# Antibody Fv variants against a DUF7837 domain-containing protein

The target is a DUF7837 domain-containing protein from Haloferacales.

Target sequence: MKLNDWMEGESHAPPSPLMTDSPPPLGHCPSCEREISAAWKLIEYDQADGDTGIFAECPSCEKVVKPE

Starting Fv, numbered sequentially along each chain: VH: EVQLLESGGGLVQPGGSLRLSCAASGFTFSDYSMSWVRQAPGKGLEWVSSIGSLFGLLYYADSVKGRFTISRDNSKNTLYLQMNSLRAEDTAVYYCARHGQSEGGGTIGLDVWGQGTTVTVSS VL: QAVLTQPASLSASPGASASLTCTLRSGFSVGDYGVYWYQQKPGSPPQYLLRYLDDSHKQQGSGVPSRFSGSKDASANAGILLISGLQSEDEADYYCMIRDASNIVFGGGTKLTVL

The predicted pose of the binder on its target:
Amino acid sequence: MKLNDWMEGESHAPPSPLMTDSPPPLGHCPSCEREISAAWKLIEYDQADGDTGIFAECPSCEKVVKPE
Amino acid sequence: EVQLLESGGGLVQPGGSLRLSCAASGFTFSDYSMSWVRQAPGKGLEWVSSIGSLFGLLYYADSVKGRFTISRDNSKNTLYLQMNSLRAEDTAVYYCARHGQSEGGGTIGLDVWGQGTTVTVSS
Amino acid sequence: QAVLTQPASLSASPGASASLTCTLRSGFSVGDYGVYWYQQKPGSPPQYLLRYLDDSHKQQGSGVPSRFSGSKDASANAGILLISGLQSEDEADYYCMIRDASNIVFGGGTKLTVL
């Protein structure tokens, strides 16, 4: 995995998940399909189309992924 | 052989400052996330701070936020902990520890520990 | 806030098995976290033993004997470290730990005595 292959915009550290109870899951791991809870969010970044992208760690396969 | 060696501990008065260092060898330091973990005399382990390898993100336990700063110098294979506004409850052995790394680049638990350096905060 | 609770002490006989529990506070599911285990002997730093998420996602630490194994008790919301064939050198403090992307939480530790 290469960092610069997935980042097209400004990146910044996400807020701590401890600030909100039961936040919604981020999506699923593209490799193992595990649902990834908000506790595993690493960063949010701005995409070229103006939407927010997310990188997270999958606790099962232990990879840095973009949840789907 | 993977090794971590802490230094910079000592006796300091409340309100004082210390800077801890952790010299790393035997691995590609820049590839690994790193943490500081402390242990007060006769007590359990308490996580203090972590620094990520991938995005350089900094994390702190609530008990040290605003007072401690974690940093690293990859060219010197060295991890640092700047401790300001020290309090009696900061008295502990401070361990430098390396996070393991999965094949996919994810950070896992603490697989290598140093021997620790002792910080004593006493008036 | 995630909290891990371990019994303060446990005793077991040589050759027997010890089952060390690590209970995660309600509101958090142990199934969502890899549970890490560490051994610490007096005067020494902790040493990594193993990680257990589930039977398909587990890791033994380098040089750690297979008589150390991890599991979970979902009904108790707990991680479990099983040490079989207890030896005198297994007498130590044992800590569990979980992480998320931003935090690391240790349990309070269990002192295992082998009598």

Every structure and every effect on binding described here comes from computation rather than experiment.

## Mutant 1

VH L57Y + VL R51I + VL D100V alters three contact sites. VH L57 lies against target L42 and I43, and VL D100 against target A39. VL R51, a framework residue, forms a salt bridge with target E62 and a hydrogen bond to the target P59 backbone. In the prediction, the mutant seems to bind less strongly than the starting design, which is retained. It has no reliable pose, but losing the positive charge beside target E62 is a plausible cost.

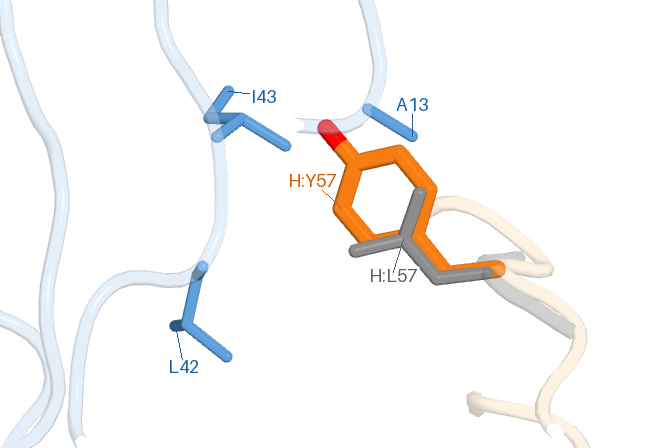
VH L57Y on the earlier pose, with the old side chain gray, the new one orange and target A13, L42 and I43 blue. The close-ups each come from a single predicted structure, whose polar contacts are dashed; the text follows the consensus of the predictions, so the two can differ.

## Mutant 2

VH L54R + VH F55W + VL L53E replaces three hydrophobic residues. In CDR-H2, L54 touches target V64, and F55 meets target L3, L42, I43 and F55; VL L53 touches target S60. Our screen predicts weaker binding, and the mutant is dropped. Its placement is uncertain, though charged or bulkier side chains may fit these sites poorly.

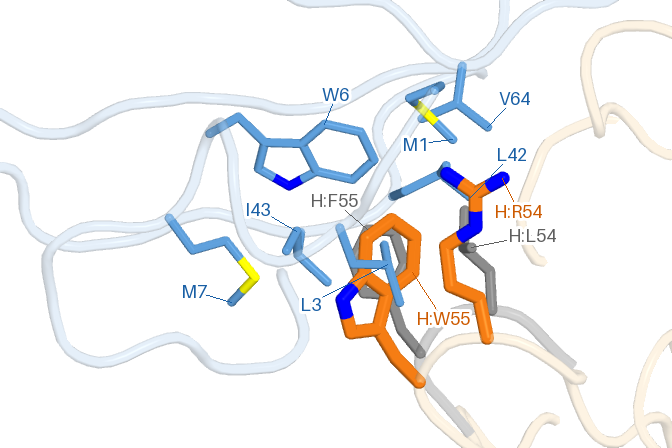
VH L54R + VH F55W on the earlier pose, near target L3, L42, I43 and V64.

## Mutant 3

In VH L54F + VH Y59I + VH S102R, the original leucine contacts target V64, the tyrosine grazes target L42, and the serine hydrogen-bonds to the target E62 backbone. With these mutations, the complex is expected to form less readily, so the starting design stays. No dependable pose emerges; arginine may be too long to reproduce the serine's hydrogen bond.

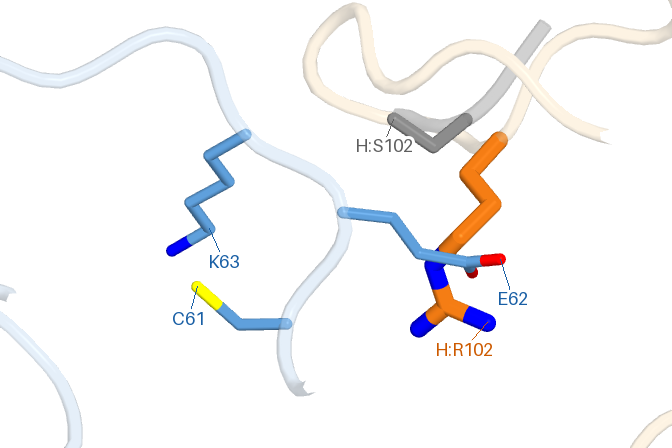
VH S102R on the earlier pose, beside target C61, E62 and K63.

## Mutant 4

VH L54W + VL D32W puts tryptophan in place of the leucine on target V64 and the CDR-L1 aspartate paired with target R34. The mutant loses predicted affinity and is set aside. Its contacts are unresolved, but either large ring could crowd the interface.

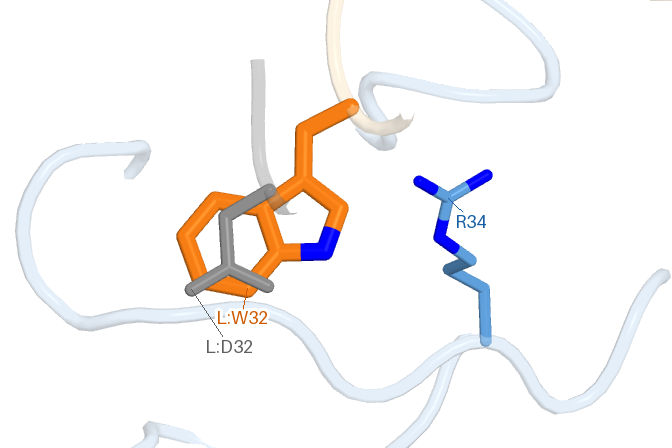
VL D32W with target R34.

## Mutant 5

VL R51E + VL S102V reverses the charge facing target E62 and replaces a CDR-L3 serine that has no stable contact. Assessed for binding, the mutant is predicted to be weaker than the starting design and is not kept. Although no pose is secure, repulsion between the new glutamate and target E62 is a reasonable inference.

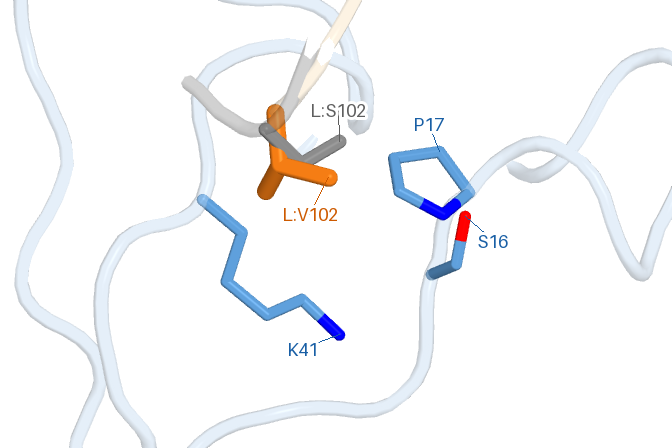
VL S102V on the earlier pose, near target S16, P17 and K41.

## Mutant 6

VH L57T + VL R99Y changes the leucine on target L42 and I43 and the CDR-L3 arginine salt-bridged to target E57. Our model estimates diminished binding, and the starting design stands. The new geometry is uncertain, but threonine's smaller nonpolar surface and tyrosine's lack of charge could each contribute.

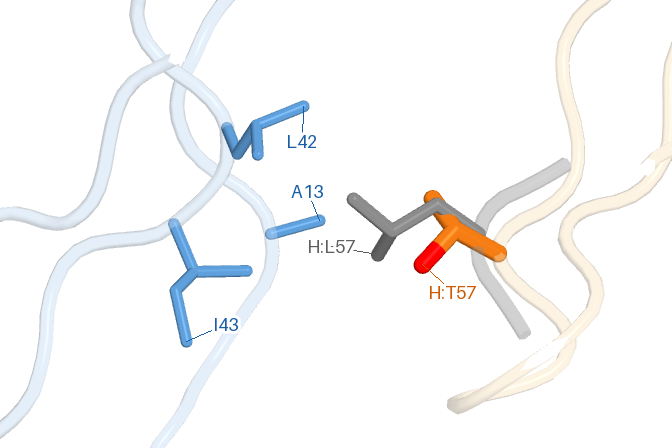
VH L57T on the earlier pose, with target A13, L42 and I43.

## Mutant 7

VH L57V + VH G104L shortens the same leucine and enlarges a CDR-H3 glycine that skims target E62, K63 and V64. The modelled mutant appears to bind less strongly than the starting design and is discarded. It cannot be placed reliably. Valine may fall short of target L42 and I43, or a hydrophobic side chain may be unwelcome near target E62 and K63.

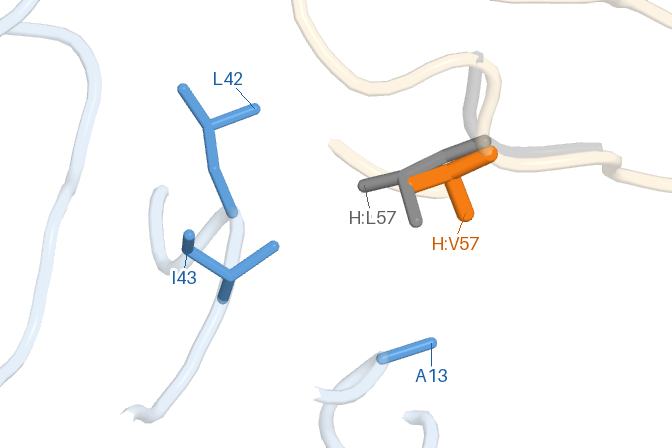
VH L57V on the earlier pose, with target A13, L42 and I43.

## Mutant 8

VH G105H + VL D32S + VL R51N replaces a glycine that brushes target V64, along with the charged partners of target R34 and E62. The screen predicts weakened binding, so nothing is carried forward. No clear pose results, but giving up both charge pairs probably plays a part.

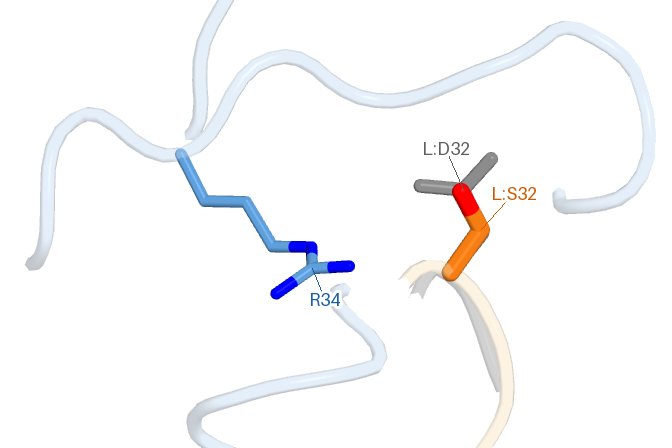
VL D32S on the earlier pose, beside target R34.

## Mutant 9

VL Y33F + VL S102D affects a tyrosine in marginal contact with target W40 and a serine with no regular partner. After these mutations, the complex is predicted to form less readily, and the starting design remains. The mutant lacks a trustworthy pose, and the original contacts do not explain the loss.

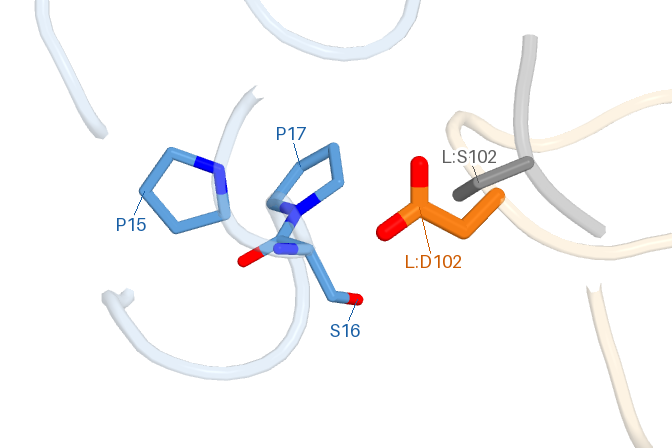
VL S102D on the earlier pose, near target P15, S16 and P17.

## Mutant 10

VH G104S + VL G31R adds side chains to two glycines. The first lightly touches target E62, K63 and V64, and the second hydrogen-bonds through its backbone to target R34. The mutant roughly keeps its predicted affinity and does not displace the starting design. In a shifted pose, VH S104 rests on target K63, while VL R31 only grazes target R34. The gain and loss may offset each other.

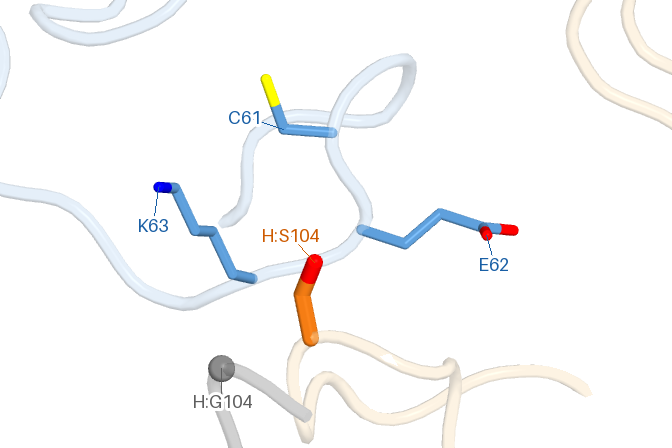
VH G104S with target C61, E62 and K63.

## Mutant 11

VH I108L + VL R99S changes the CDR-H3 isoleucine against target E62 and the arginine paired with target E57. When binding is computed, the mutant is weaker than the starting design and is dropped. Its pose is undetermined. As in mutant 6, removing the charge at VL 99 is a likely factor, though neither mutant isolates it.

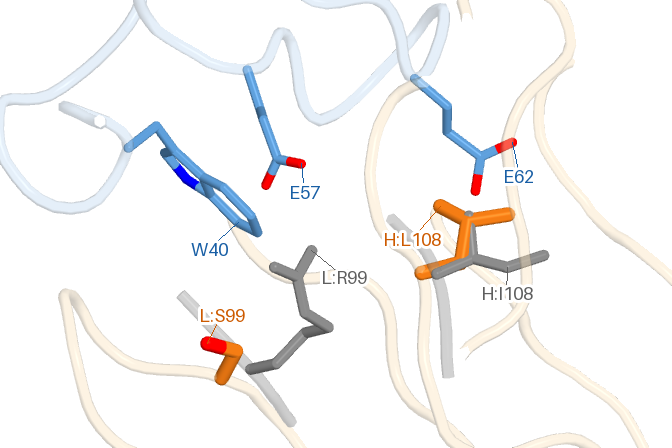
VH I108L + VL R99S on the earlier pose, near target W40, E57 and E62.

## Mutant 12

VH E103D + VH T107P + VH I108L lies wholly in CDR-H3. The glutamate has no persistent contact, the threonine makes a backbone hydrogen bond to target E57, and the isoleucine meets target E62. Our model estimates reduced binding, leaving the starting design in place. No pose is well supported, but proline lacks a backbone NH and restricts the loop, which could disrupt the bond to target E57.

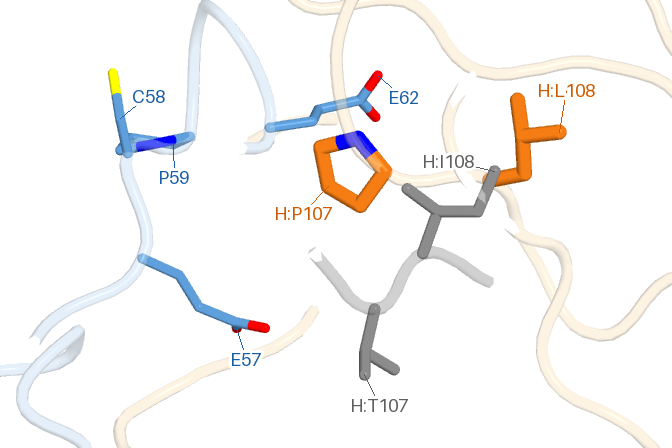
VH T107P + VH I108L on the earlier pose, with target E57, C58, P59 and E62.

## Mutant 13

VH I108T + VL L53F replaces the isoleucine on target E62 and the CDR-L2 leucine on target S60. From the prediction, this mutant seems to bind far more strongly than the starting design, and it becomes the best design so far.

The pose shifts, and VL F53 spreads across target R34, P59 and S60, while VH T108 makes only slight contact with target E62. VL Y36 gains a hydrogen bond to target E62, VL R51 gains one to the target S60 backbone, and VL H57 reaches target C61. The salt bridge from VL D32 to target R34 is lost, so it appears dispensable. The aromatic ring may cover more surface, and the smaller, polar threonine may let target E62 settle among hydrogen-bond donors. Neither mutation can be credited alone.

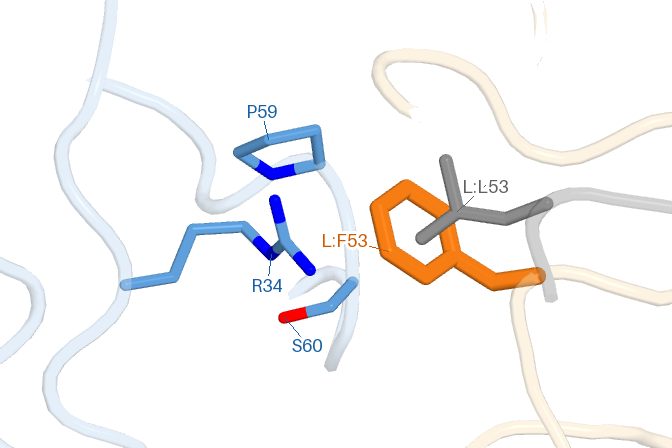
VL L53F with target R34, P59 and S60.

## Mutant 14

VH G104I + VL D100I + VL A101Y is made on mutant 13. There, VH G104 and VL A101 form backbone-to-backbone hydrogen bonds with target V64 and A39, respectively. Both VL residues touch target W40, and VL D100 also touches target A39. The screen predicts weaker binding, so mutant 13 is retained.

In the altered pose, VH I104 has no stable contact, VL I100 only brushes target W40, and VH T107 loses its bond to target E57. VL Y101 meets target H12, P15, A39 and W40, while VH I51, F55 and L57 pick up target W6, V64 and M7, respectively. The added packing apparently does not repay the lost backbone hydrogen bonds.

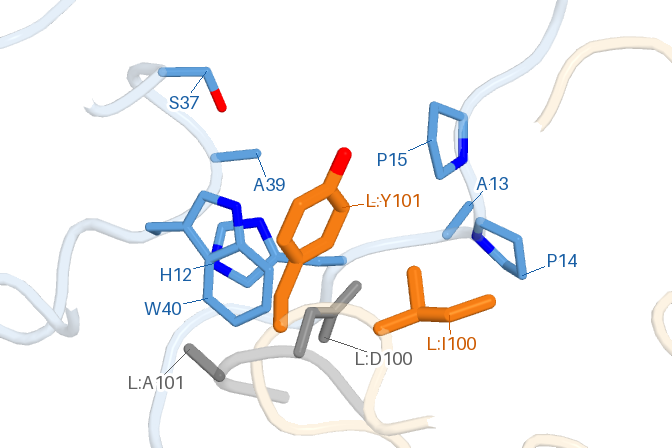
VL D100I + VL A101Y near target H12, P15, A39 and W40, with the old binder overlaid on the new pose.

## Mutant 15

In VH T107G + VL F53K + VL H57Y, the outgoing threonine makes the backbone bond to target E57. The phenylalanine covers target R34, P59 and S60, and the histidine touches target S60 and C61. With these mutations, the complex is expected to form far less readily than with mutant 13, which stays. No credible pose is found. Lysine gives up the aromatic face and may repel target R34, while glycine may loosen CDR-H3.

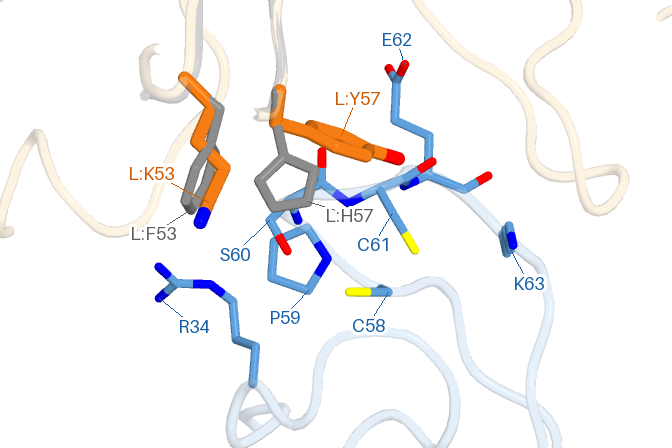
VL F53K + VL H57Y on the earlier pose, near target R34, P59, S60 and C61.

## Mutant 16

VH G104E + VH T107R + VL D100N changes the residues making backbone bonds to target V64 and E57, plus the aspartate on target A39 and W40. The mutant gains predicted affinity over mutant 13 and becomes the best design so far.

As the pose adjusts, VH E104 lies against target K63, and VH R107 forms a salt bridge with target E57. VL N100 preserves the aspartate's contacts, and VL R99 adds a salt bridge to target E62. Better charge matching with these two target glutamates is a likely reason, although the three mutations are not tested separately.

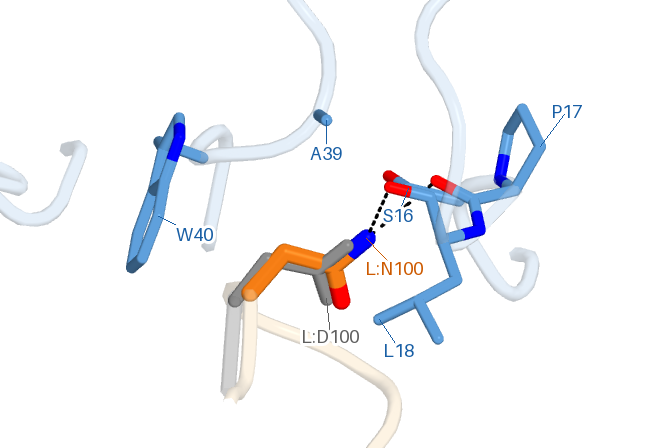
VL D100N near target P17, A39 and W40, with the old binder overlaid on the new pose.

## Mutant 17

VH L58I + VL S102N changes two residues that do not consistently touch the target in mutant 16. Assessed for binding, the mutant is predicted to be about as strong, and mutant 16 is kept. The pose moves, but neither new residue engages the target, which probably accounts for the similar result.

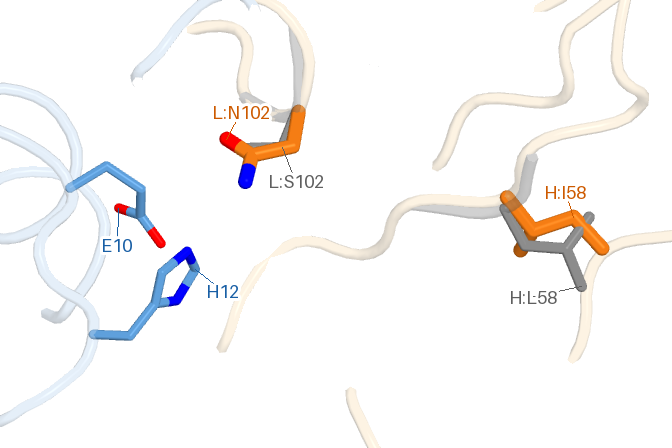
VH L58I + VL S102N with target E10 and H12, the old binder overlaid on the new pose.

## Mutant 18

VH R107G + VL H57Y replaces the arginine paired with target E57 and the histidine on target S60 and C61. Our model estimates diminished binding relative to mutant 16. In a shifted pose, VH G107 scarcely reaches target E57 and E62, while VL Y57 contacts target C32, S60 and C61. The lost salt bridge is the more evident explanation, but glycine and tyrosine at these positions only ever appear together.

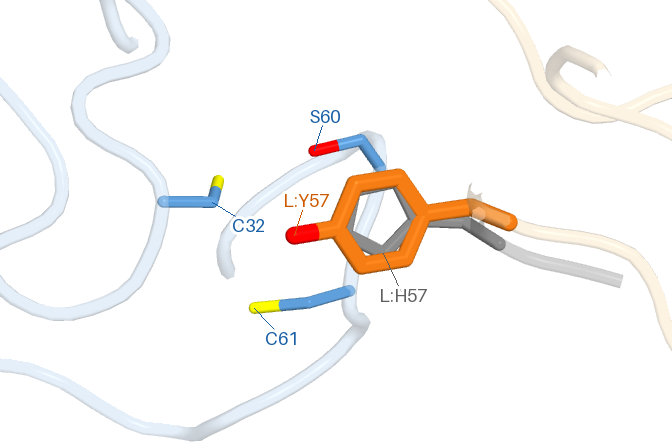
VL H57Y with target C32, S60 and C61.

## What the predictions favor

The best design overall is mutant 16, which carries VH G104E + VH T107R + VH I108T + VL L53F + VL D100N. Its interface is modelled with confidence, and it is predicted to bind far more strongly than the starting design.

Final sequence: VH: EVQLLESGGGLVQPGGSLRLSCAASGFTFSDYSMSWVRQAPGKGLEWVSSIGSLFGLLYYADSVKGRFTISRDNSKNTLYLQMNSLRAEDTAVYYCARHGQSEEGGRTGLDVWGQGTTVTVSS VL: QAVLTQPASLSASPGASASLTCTLRSGFSVGDYGVYWYQQKPGSPPQYLLRYFDDSHKQQGSGVPSRFSGSKDASANAGILLISGLQSEDEADYYCMIRNASNIVFGGGTKLTVL

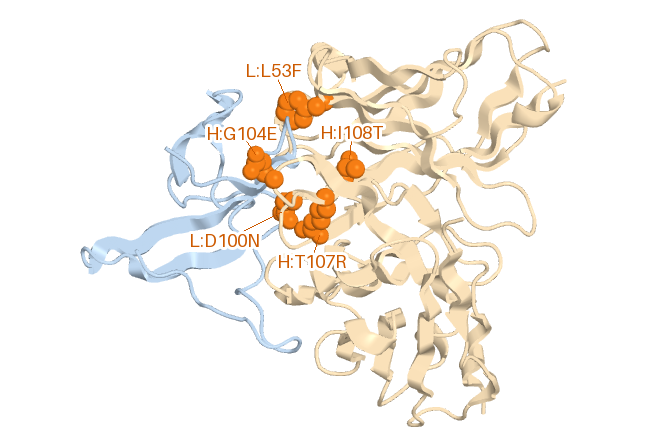
The final complex, with the target pale blue, the binder pale orange and side chains that differ from the start as orange spheres.

The predictions favor positive charges and hydrogen-bond donors around target E57 and E62. Arginines at VH 107, VL 51 and VL 99 supply the salt bridges, supported by hydrogen bonds from VH S102, VH T108 and VL Y36. Acidic residues suit the target's basic side chains: VH E103 and E104 meet target K63, and VL D54 pairs with target R34.

Around this polar core, they favor hydrophobic VH L54, F55 and L57 against the strand residues L42, I43, F55 and V64 of the target. An aromatic ring at VL 53, alongside VL H57, covers the target loop from P59 to C61. VL Y33, N100 and A101 contact target W40, with the alanine's backbone bonded to target A39.

The predictions disfavor removing the interface arginines, charging VL 53, enlarging VH 54 or replacing VH L57. They also disfavor glycine or proline at VH 107 and branched hydrophobic residues at VH 104 or VL 100. Because every mutant combines several mutations, each of these preferences remains an inference.